The starting design was a 90-residue minibinder that rested two helices, and the loop between them, against a DsrE/DsrF-like family protein from Eubacteriales.

Target sequence: MKVILHVNEKDRWDMAIGNIHNLLKLDPELIIEMLVHGEAIVNLEEKVSKSLGIYDDLEELSKKGVKFAACNNTMQKMKIDKNEMCDFVTVVPAGVMELIKKQNEGYSYVKP

Starting binder sequence: SALEKALNEKMDLVVSILLDLYKREPSVVTLDLARYIWFRSLLYVYAKFNPGYSKKEIAEKGKIVFQNYDKEFLEKLEKEIEKYEKEKNQ

From the binder's first helix, K10, I17 and R24 reached target S51, K47 and the acidic pair E45 and E84, respectively. The loop lay against target M78 and K79, while the second helix ran from target K10 past N43 to L52 and G53.

All complexes were modelled, and the binding outcomes drawn from them are predictions, not measurements. Each design was compared with the reference, the best design up to that point, and only replacements that improved on it were carried forward.

## Design 1: K10R and D32E

Introduced into the starting design, K10R and D32E produced a large loss in predicted binding. Binder R10 kept the hydrogen bond to the backbone of target S51. Binder E32 kept the salt bridge to target K10, but its longer side chain sat near target D11 as well as E39. Added repulsion may have contributed, although the replacements were not tested separately.

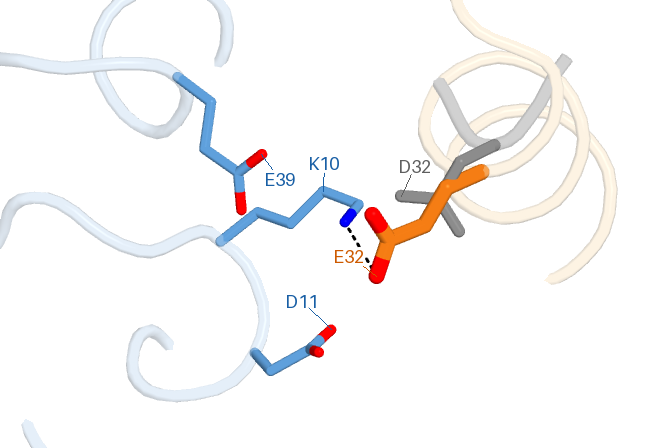
D32E beside target K10, D11 and E39, with the old side chain gray, the new one orange and target residues blue. Here and below, any dashes link polar atoms that lie close in one sampled model; the discussion ignores those that don't recur across predictions.

## Design 2: K10H

When K10H was introduced into the reference, predicted binding was greatly weakened. The binder's lysine had hydrogen-bonded to the backbone of target S51. The variant could not be placed reliably, but histidine, shorter and mostly uncharged, plausibly made a poor substitute.

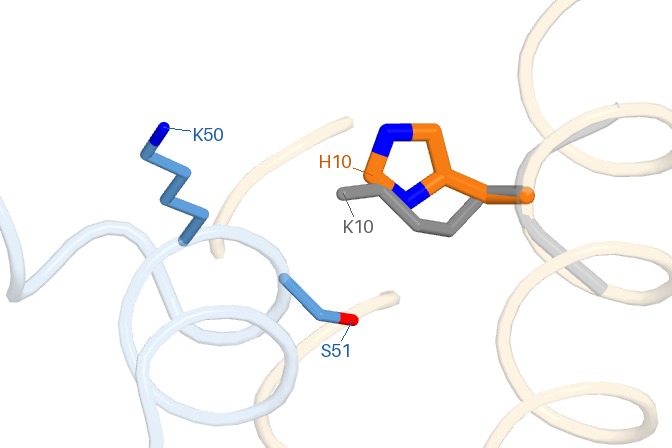
K10H overlaid on the reference pose, near target K50 and S51.

## Design 3: I17K

For this binder, I17K was predicted to hinder binding severely. Isoleucine had rested against target K47. No dependable pose emerged, so repulsion between the new lysine and K47 remained an inference.

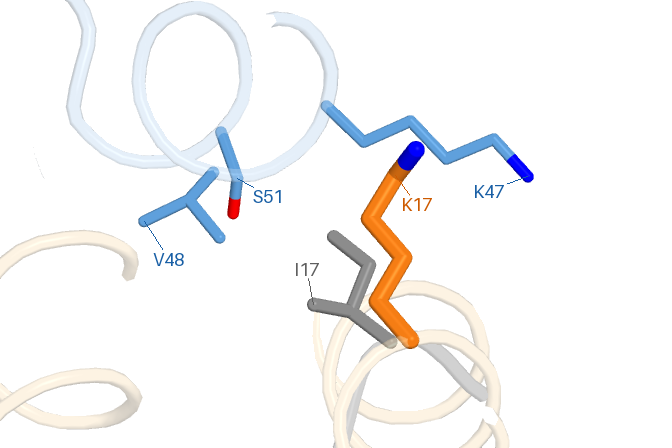
I17K overlaid on the reference pose, near target K47, V48 and S51.

## Design 4: K10L

K10L gave what was predicted to be a much poorer binder than the reference. Its placement was uncertain, but a leucine side chain cannot donate the hydrogen bond that lysine had offered the backbone of target S51.

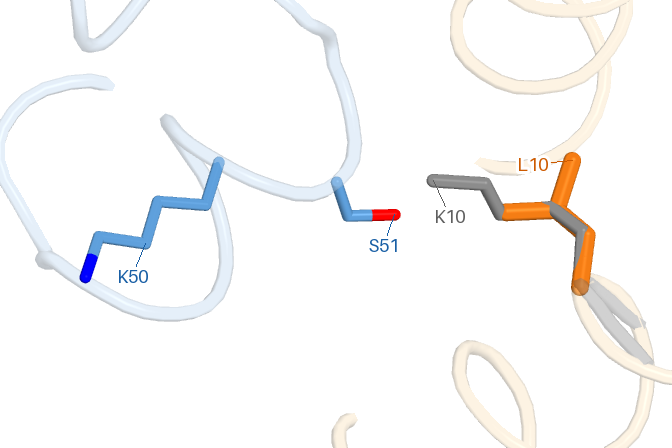
K10L overlaid on the reference pose, near target K50 and S51.

## Design 5: I37M

With I37M, predicted binding improved relative to the reference. On the second helix, isoleucine had only grazed target V48 and L52, whereas methionine settled against both. Its longer, flexible side chain apparently reached this hydrophobic patch more easily. M37 was carried forward.

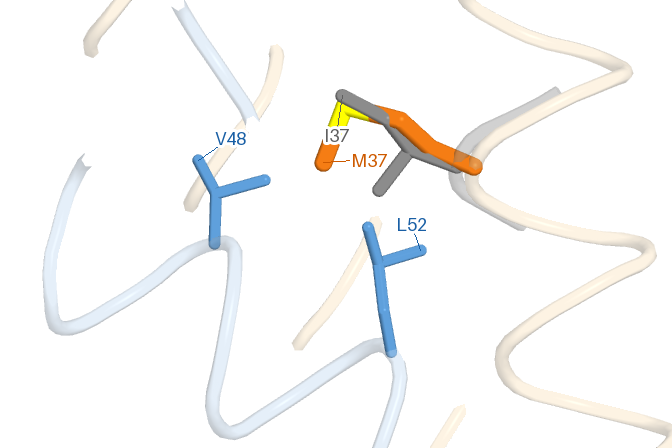
I37M beside target V48 and L52.

## Design 6: Y36R and S41V

Together, Y36R and S41V produced a large loss in predicted binding. Binder Y36 had leaned on target K10 and hydrogen-bonded to N43, while binder S41 had hydrogen-bonded to the backbone and side chain of target S51. Placing arginine near a lysine or removing the serine hydroxyl could each have hurt, but no reliable structure was available to check.

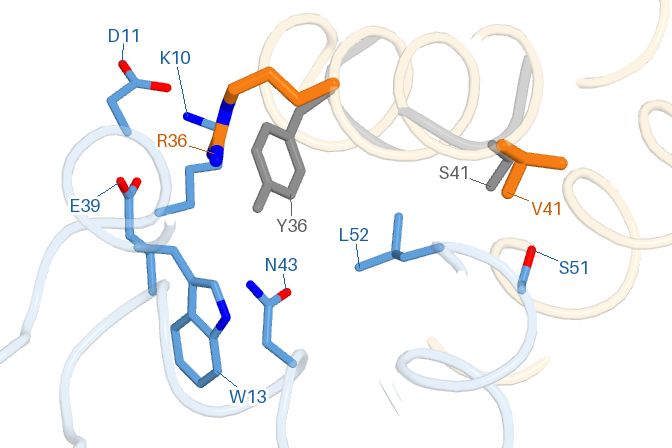
Y36R and S41V overlaid on the reference pose, near target K10, N43 and S51.

## Design 7: S27K and R40K

When S27K and R40K were introduced, predicted binding improved. Binder loop position 27 made no lasting target contact before or after. Binder K40, like the arginine, formed a salt bridge with target D14 and lay against L52. The contacts therefore did not explain the gain, and both replacements were carried forward with the credit unassigned.

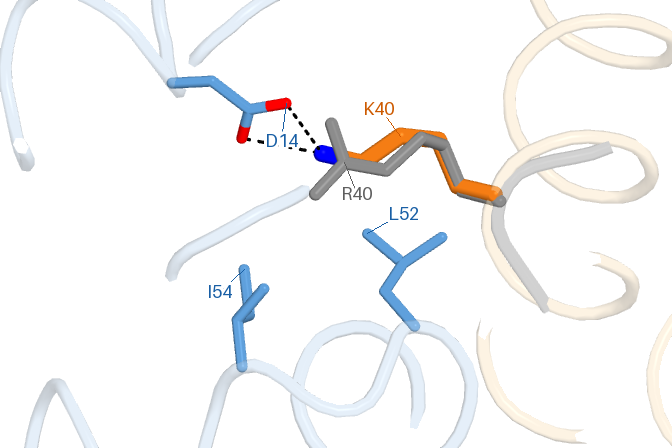
R40K beside target D14, L52 and I54.

## Design 8: L21A and R24M

For this binder, L21A with R24M strongly hindered modelled binding. Binder L21 had only brushed target E45, but R24 had formed salt bridges with target E45 and E84 and hydrogen bonds to the backbone of M78 and K79. The variant's pose was unresolved; losing the arginine's charge seemed the likelier cause.

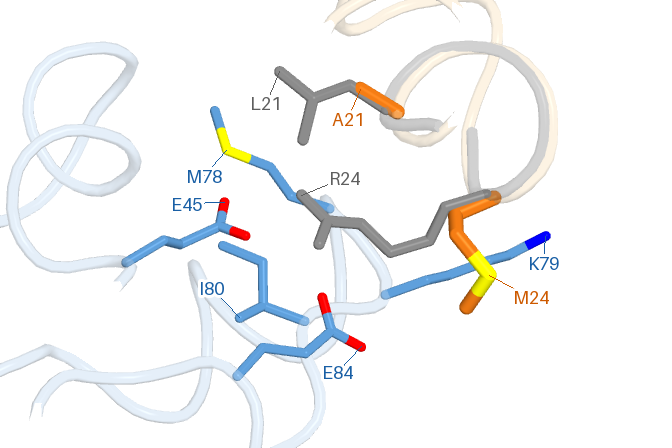
R24M and L21A overlaid on the reference pose, near target E45, K79 and E84.

## Design 9: V65L

V65L left the binder predicted to be about on par with the reference. On the third helix, neither side chain steadily touched the target, consistent with a neutral exchange. V65 stayed.

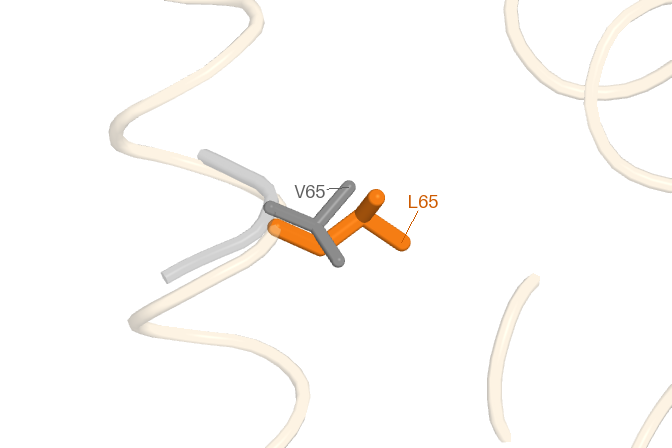
V65L, with no target residue close enough to draw.

## Design 10: I17Q and K40R

With I17Q and K40R, predicted binding deteriorated sharply. Binder Q17 traded packing against target K47 for hydrogen bonds to its backbone and to S51. Binder R40 kept the salt bridge with target D14 but lost contact with L52. The new hydrogen bonds may not have repaid the lost packing and the cost of stripping water from glutamine.

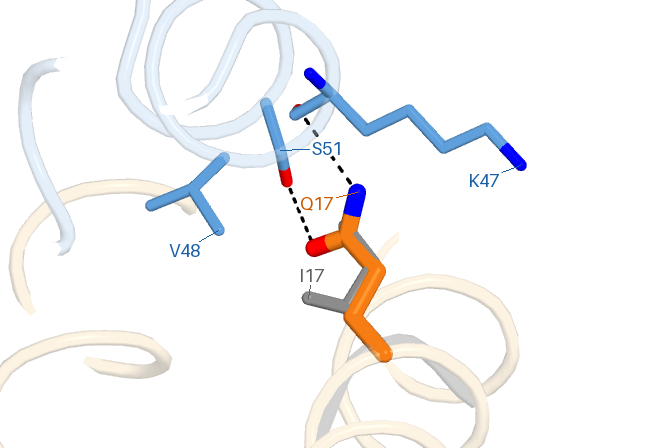
I17Q beside target K47, V48 and S51.

## Design 11: I17Y and S41V

Introduced into the reference, I17Y and S41V produced a steep drop in predicted binding. No trustworthy pose resulted. Tyrosine may have been too bulky for isoleucine's place against target K47, and valine lacked the hydroxyl that had engaged target S51.

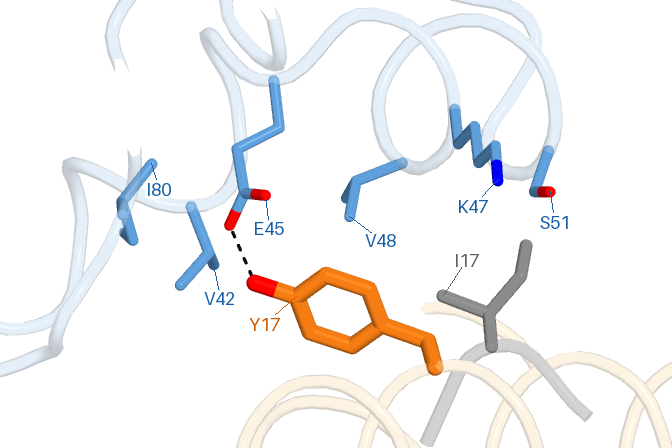
I17Y with nearby target residues, including E45, K47, V48 and S51.

## Design 12: M37Y

When M37Y was introduced, modelled binding was greatly weakened. Methionine had touched target V48 in the reference; tyrosine spread across V42, V48 and L52 and hydrogen-bonded to N43. However, binder Y36 lost its own bond to target N43, suggesting that the large ring gained contacts at its neighbour's expense.

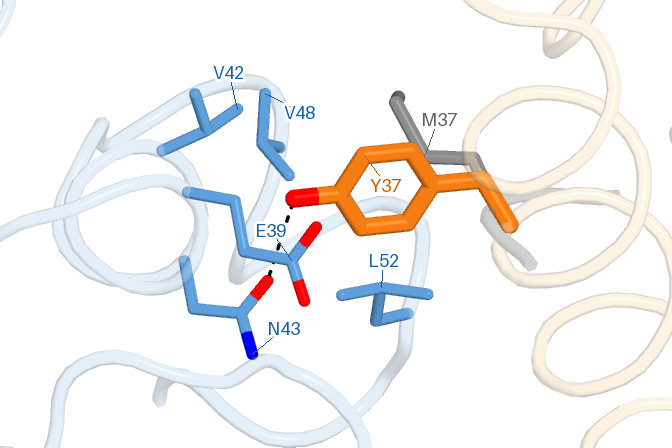
M37Y beside target V42, N43, V48 and L52.

## Design 13: M37I

For this binder, M37I helped predicted binding. Isoleucine met target V48 as methionine had, while binder R24 gained packing against target E84, and binder L33 against target K10. The reverse exchange had helped in design 5, before S27K and R40K, so the preference may have depended on the surrounding sequence. I37 was carried forward.

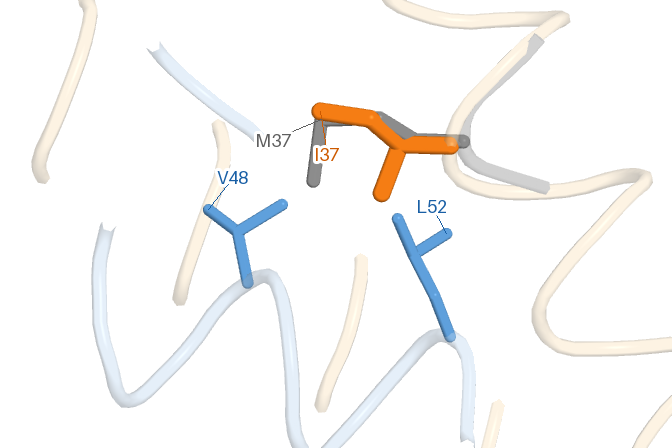
M37I beside target V48 and L52.

## Design 14: R24E and I37V

R24E with I37V made a binder expected to be far poorer than the reference. Its position on the target was uncertain. Glutamate presumably repelled target E45 and E84, arginine's former partners, while the smaller valine may also have loosened packing against target V48.

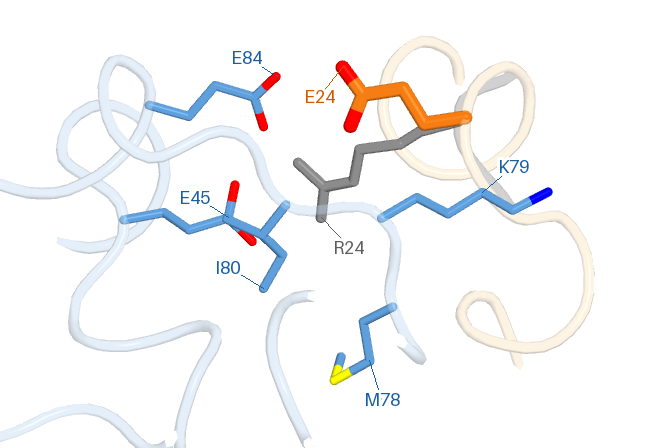
R24E overlaid on the reference pose, near target E45, K79 and E84.

## Design 15: R24E and Y36G

With R24E and Y36G, predicted binding deteriorated markedly. Again no convincing pose was found. Besides reversing the charge facing target E45 and E84, this design removed the tyrosine that had engaged target K10 and N43. Glycine may also have destabilized the second helix.

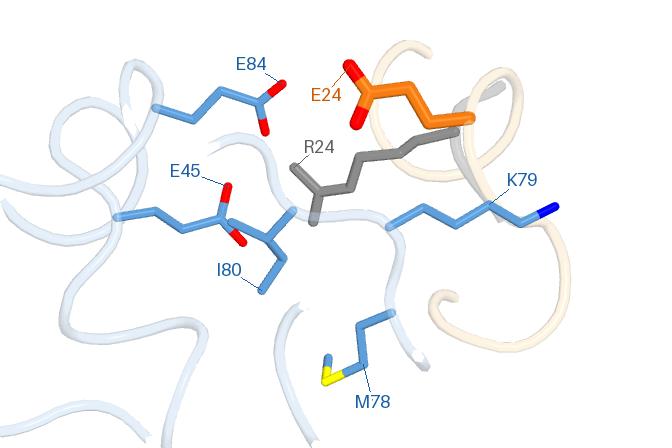
R24E overlaid on the reference pose, near target E45, I80 and E84.

## Design 16: E25S

Introduced into the reference, E25S produced essentially no net change in predicted binding. The binder loop gave up its salt bridge to target K79, with serine only skimming target K77, M78 and K79, and binder R24 lost its packing against target E84. That salt bridge apparently added little, as is common where water competes. E25 stayed.

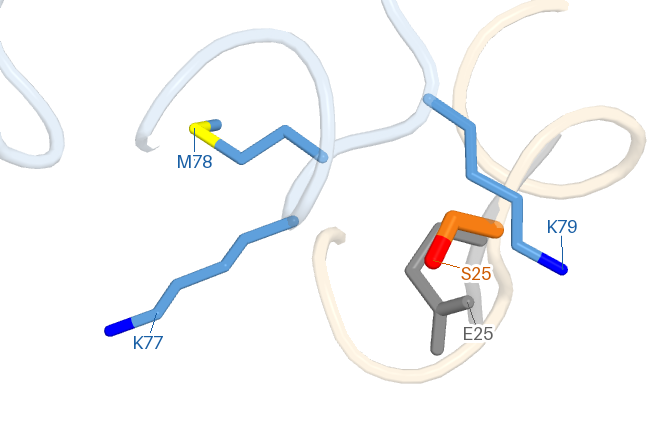
E25S beside target K77, M78 and K79.

## Design 17: R24V

When R24V was introduced alone, predicted binding was severely weakened. Valine still touched target K79, but lost the salt bridges to E45 and E84, the hydrogen bond to the K79 backbone and the packing against I80 and E84. A new contact between binder L33 and target V42 did not compensate. Arginine's reach and charge probably mattered together.

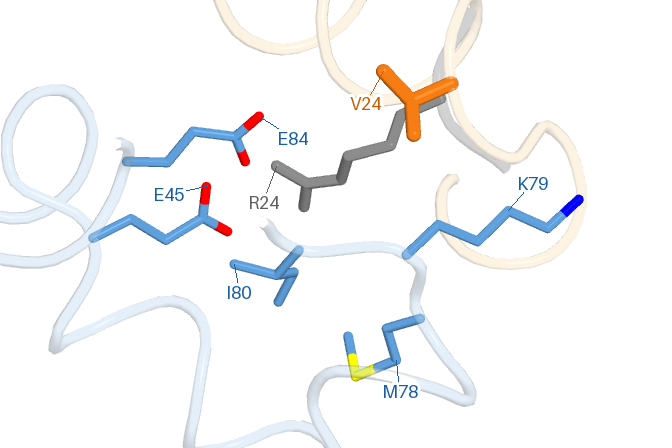
R24V beside target E45, K79, I80 and E84.

## Design 18: E25W and V28Y

For this binder, E25W with V28Y was roughly neutral for predicted binding. Binder W25 exchanged the salt bridge to target K79 for packing along K77, M78 and K79. Binder Y28 kept valine's contact with target M78, added V42 and I80, and hydrogen-bonded to E45. Binder L33 and Y36 also gained packing against target V42 and N43, respectively. The contacts did not explain why this broader interface brought no benefit, and neither replacement was kept.

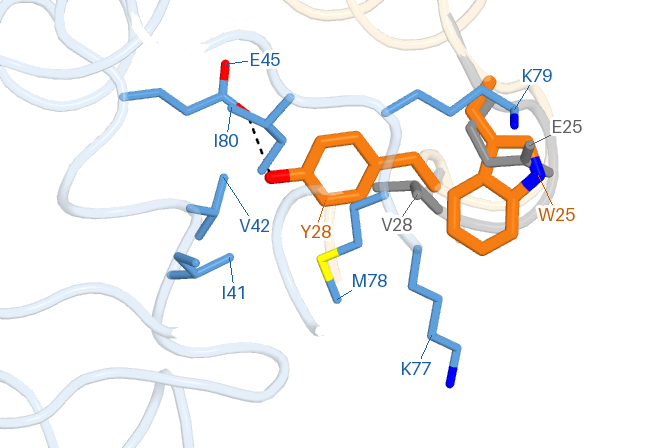
V28Y and E25W beside target V42, E45, K77, M78, K79 and I80.

## Design 19: R24Y and Y36D

R24Y with Y36D gave a binder predicted to fall far below the reference. No reliable arrangement emerged. Tyrosine lacked the charge to pair with target E45 and E84, and aspartate lacked the ring that had lain against target K10; either could have contributed.

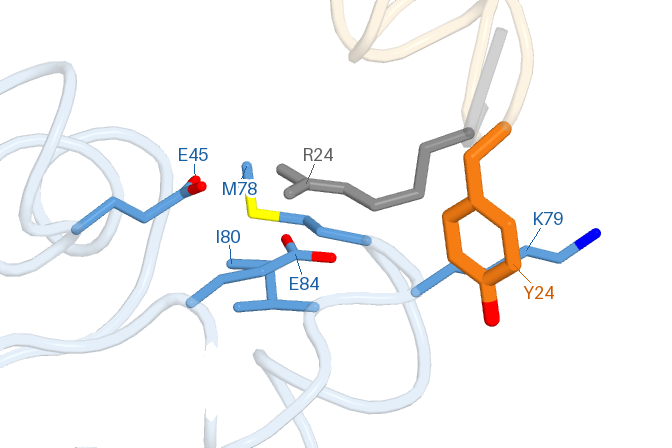
R24Y overlaid on the reference pose, near target E45, K79 and E84.

## The final design and what the target favored

Design 13 was the best overall, with predicted binding far better than that of the start, from which it differed only by S27K and R40K. Its confidently modelled interface also included a salt bridge between binder D20 and target K47.

Final binder sequence: SALEKALNEKMDLVVSILLDLYKREPKVVTLDLARYIWFKSLLYVYAKFNPGYSKKEIAEKGKIVFQNYDKEFLEKLEKEIEKYEKEKNQ

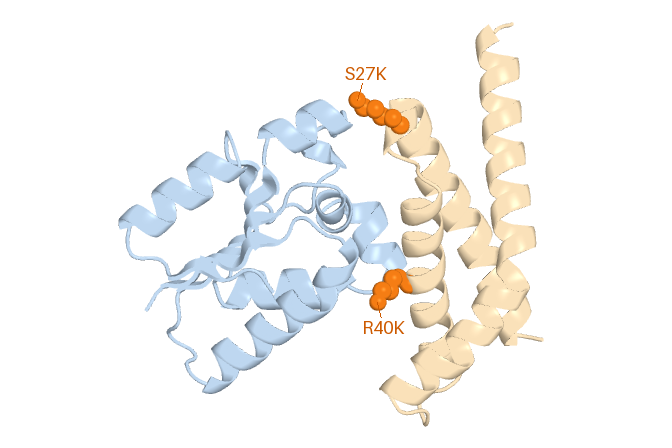
The final complex, with the target pale blue, the binder pale orange and side chains that differ from the start as orange spheres.

On the binder's first helix, the predictions favored lysine at 10 for the backbone of target S51, isoleucine at 17 against target K47, and arginine at 24 for target E45 and E84. On the second, they favored isoleucine or methionine at 37 against target V48, with isoleucine ahead in the final setting. Paired replacements gave less direct support for tyrosine at 36 by target K10 and N43, serine at 41 by target S51, and lysine at 40 by target D14, accompanied by binder K27.

Binder positions 25, 28 and 65 tolerated the changes tried. The predictions argued against removing the positive charge at 24, exchanging the lysine at 10, placing a positive charge at 17 or putting a bulky tyrosine at 37.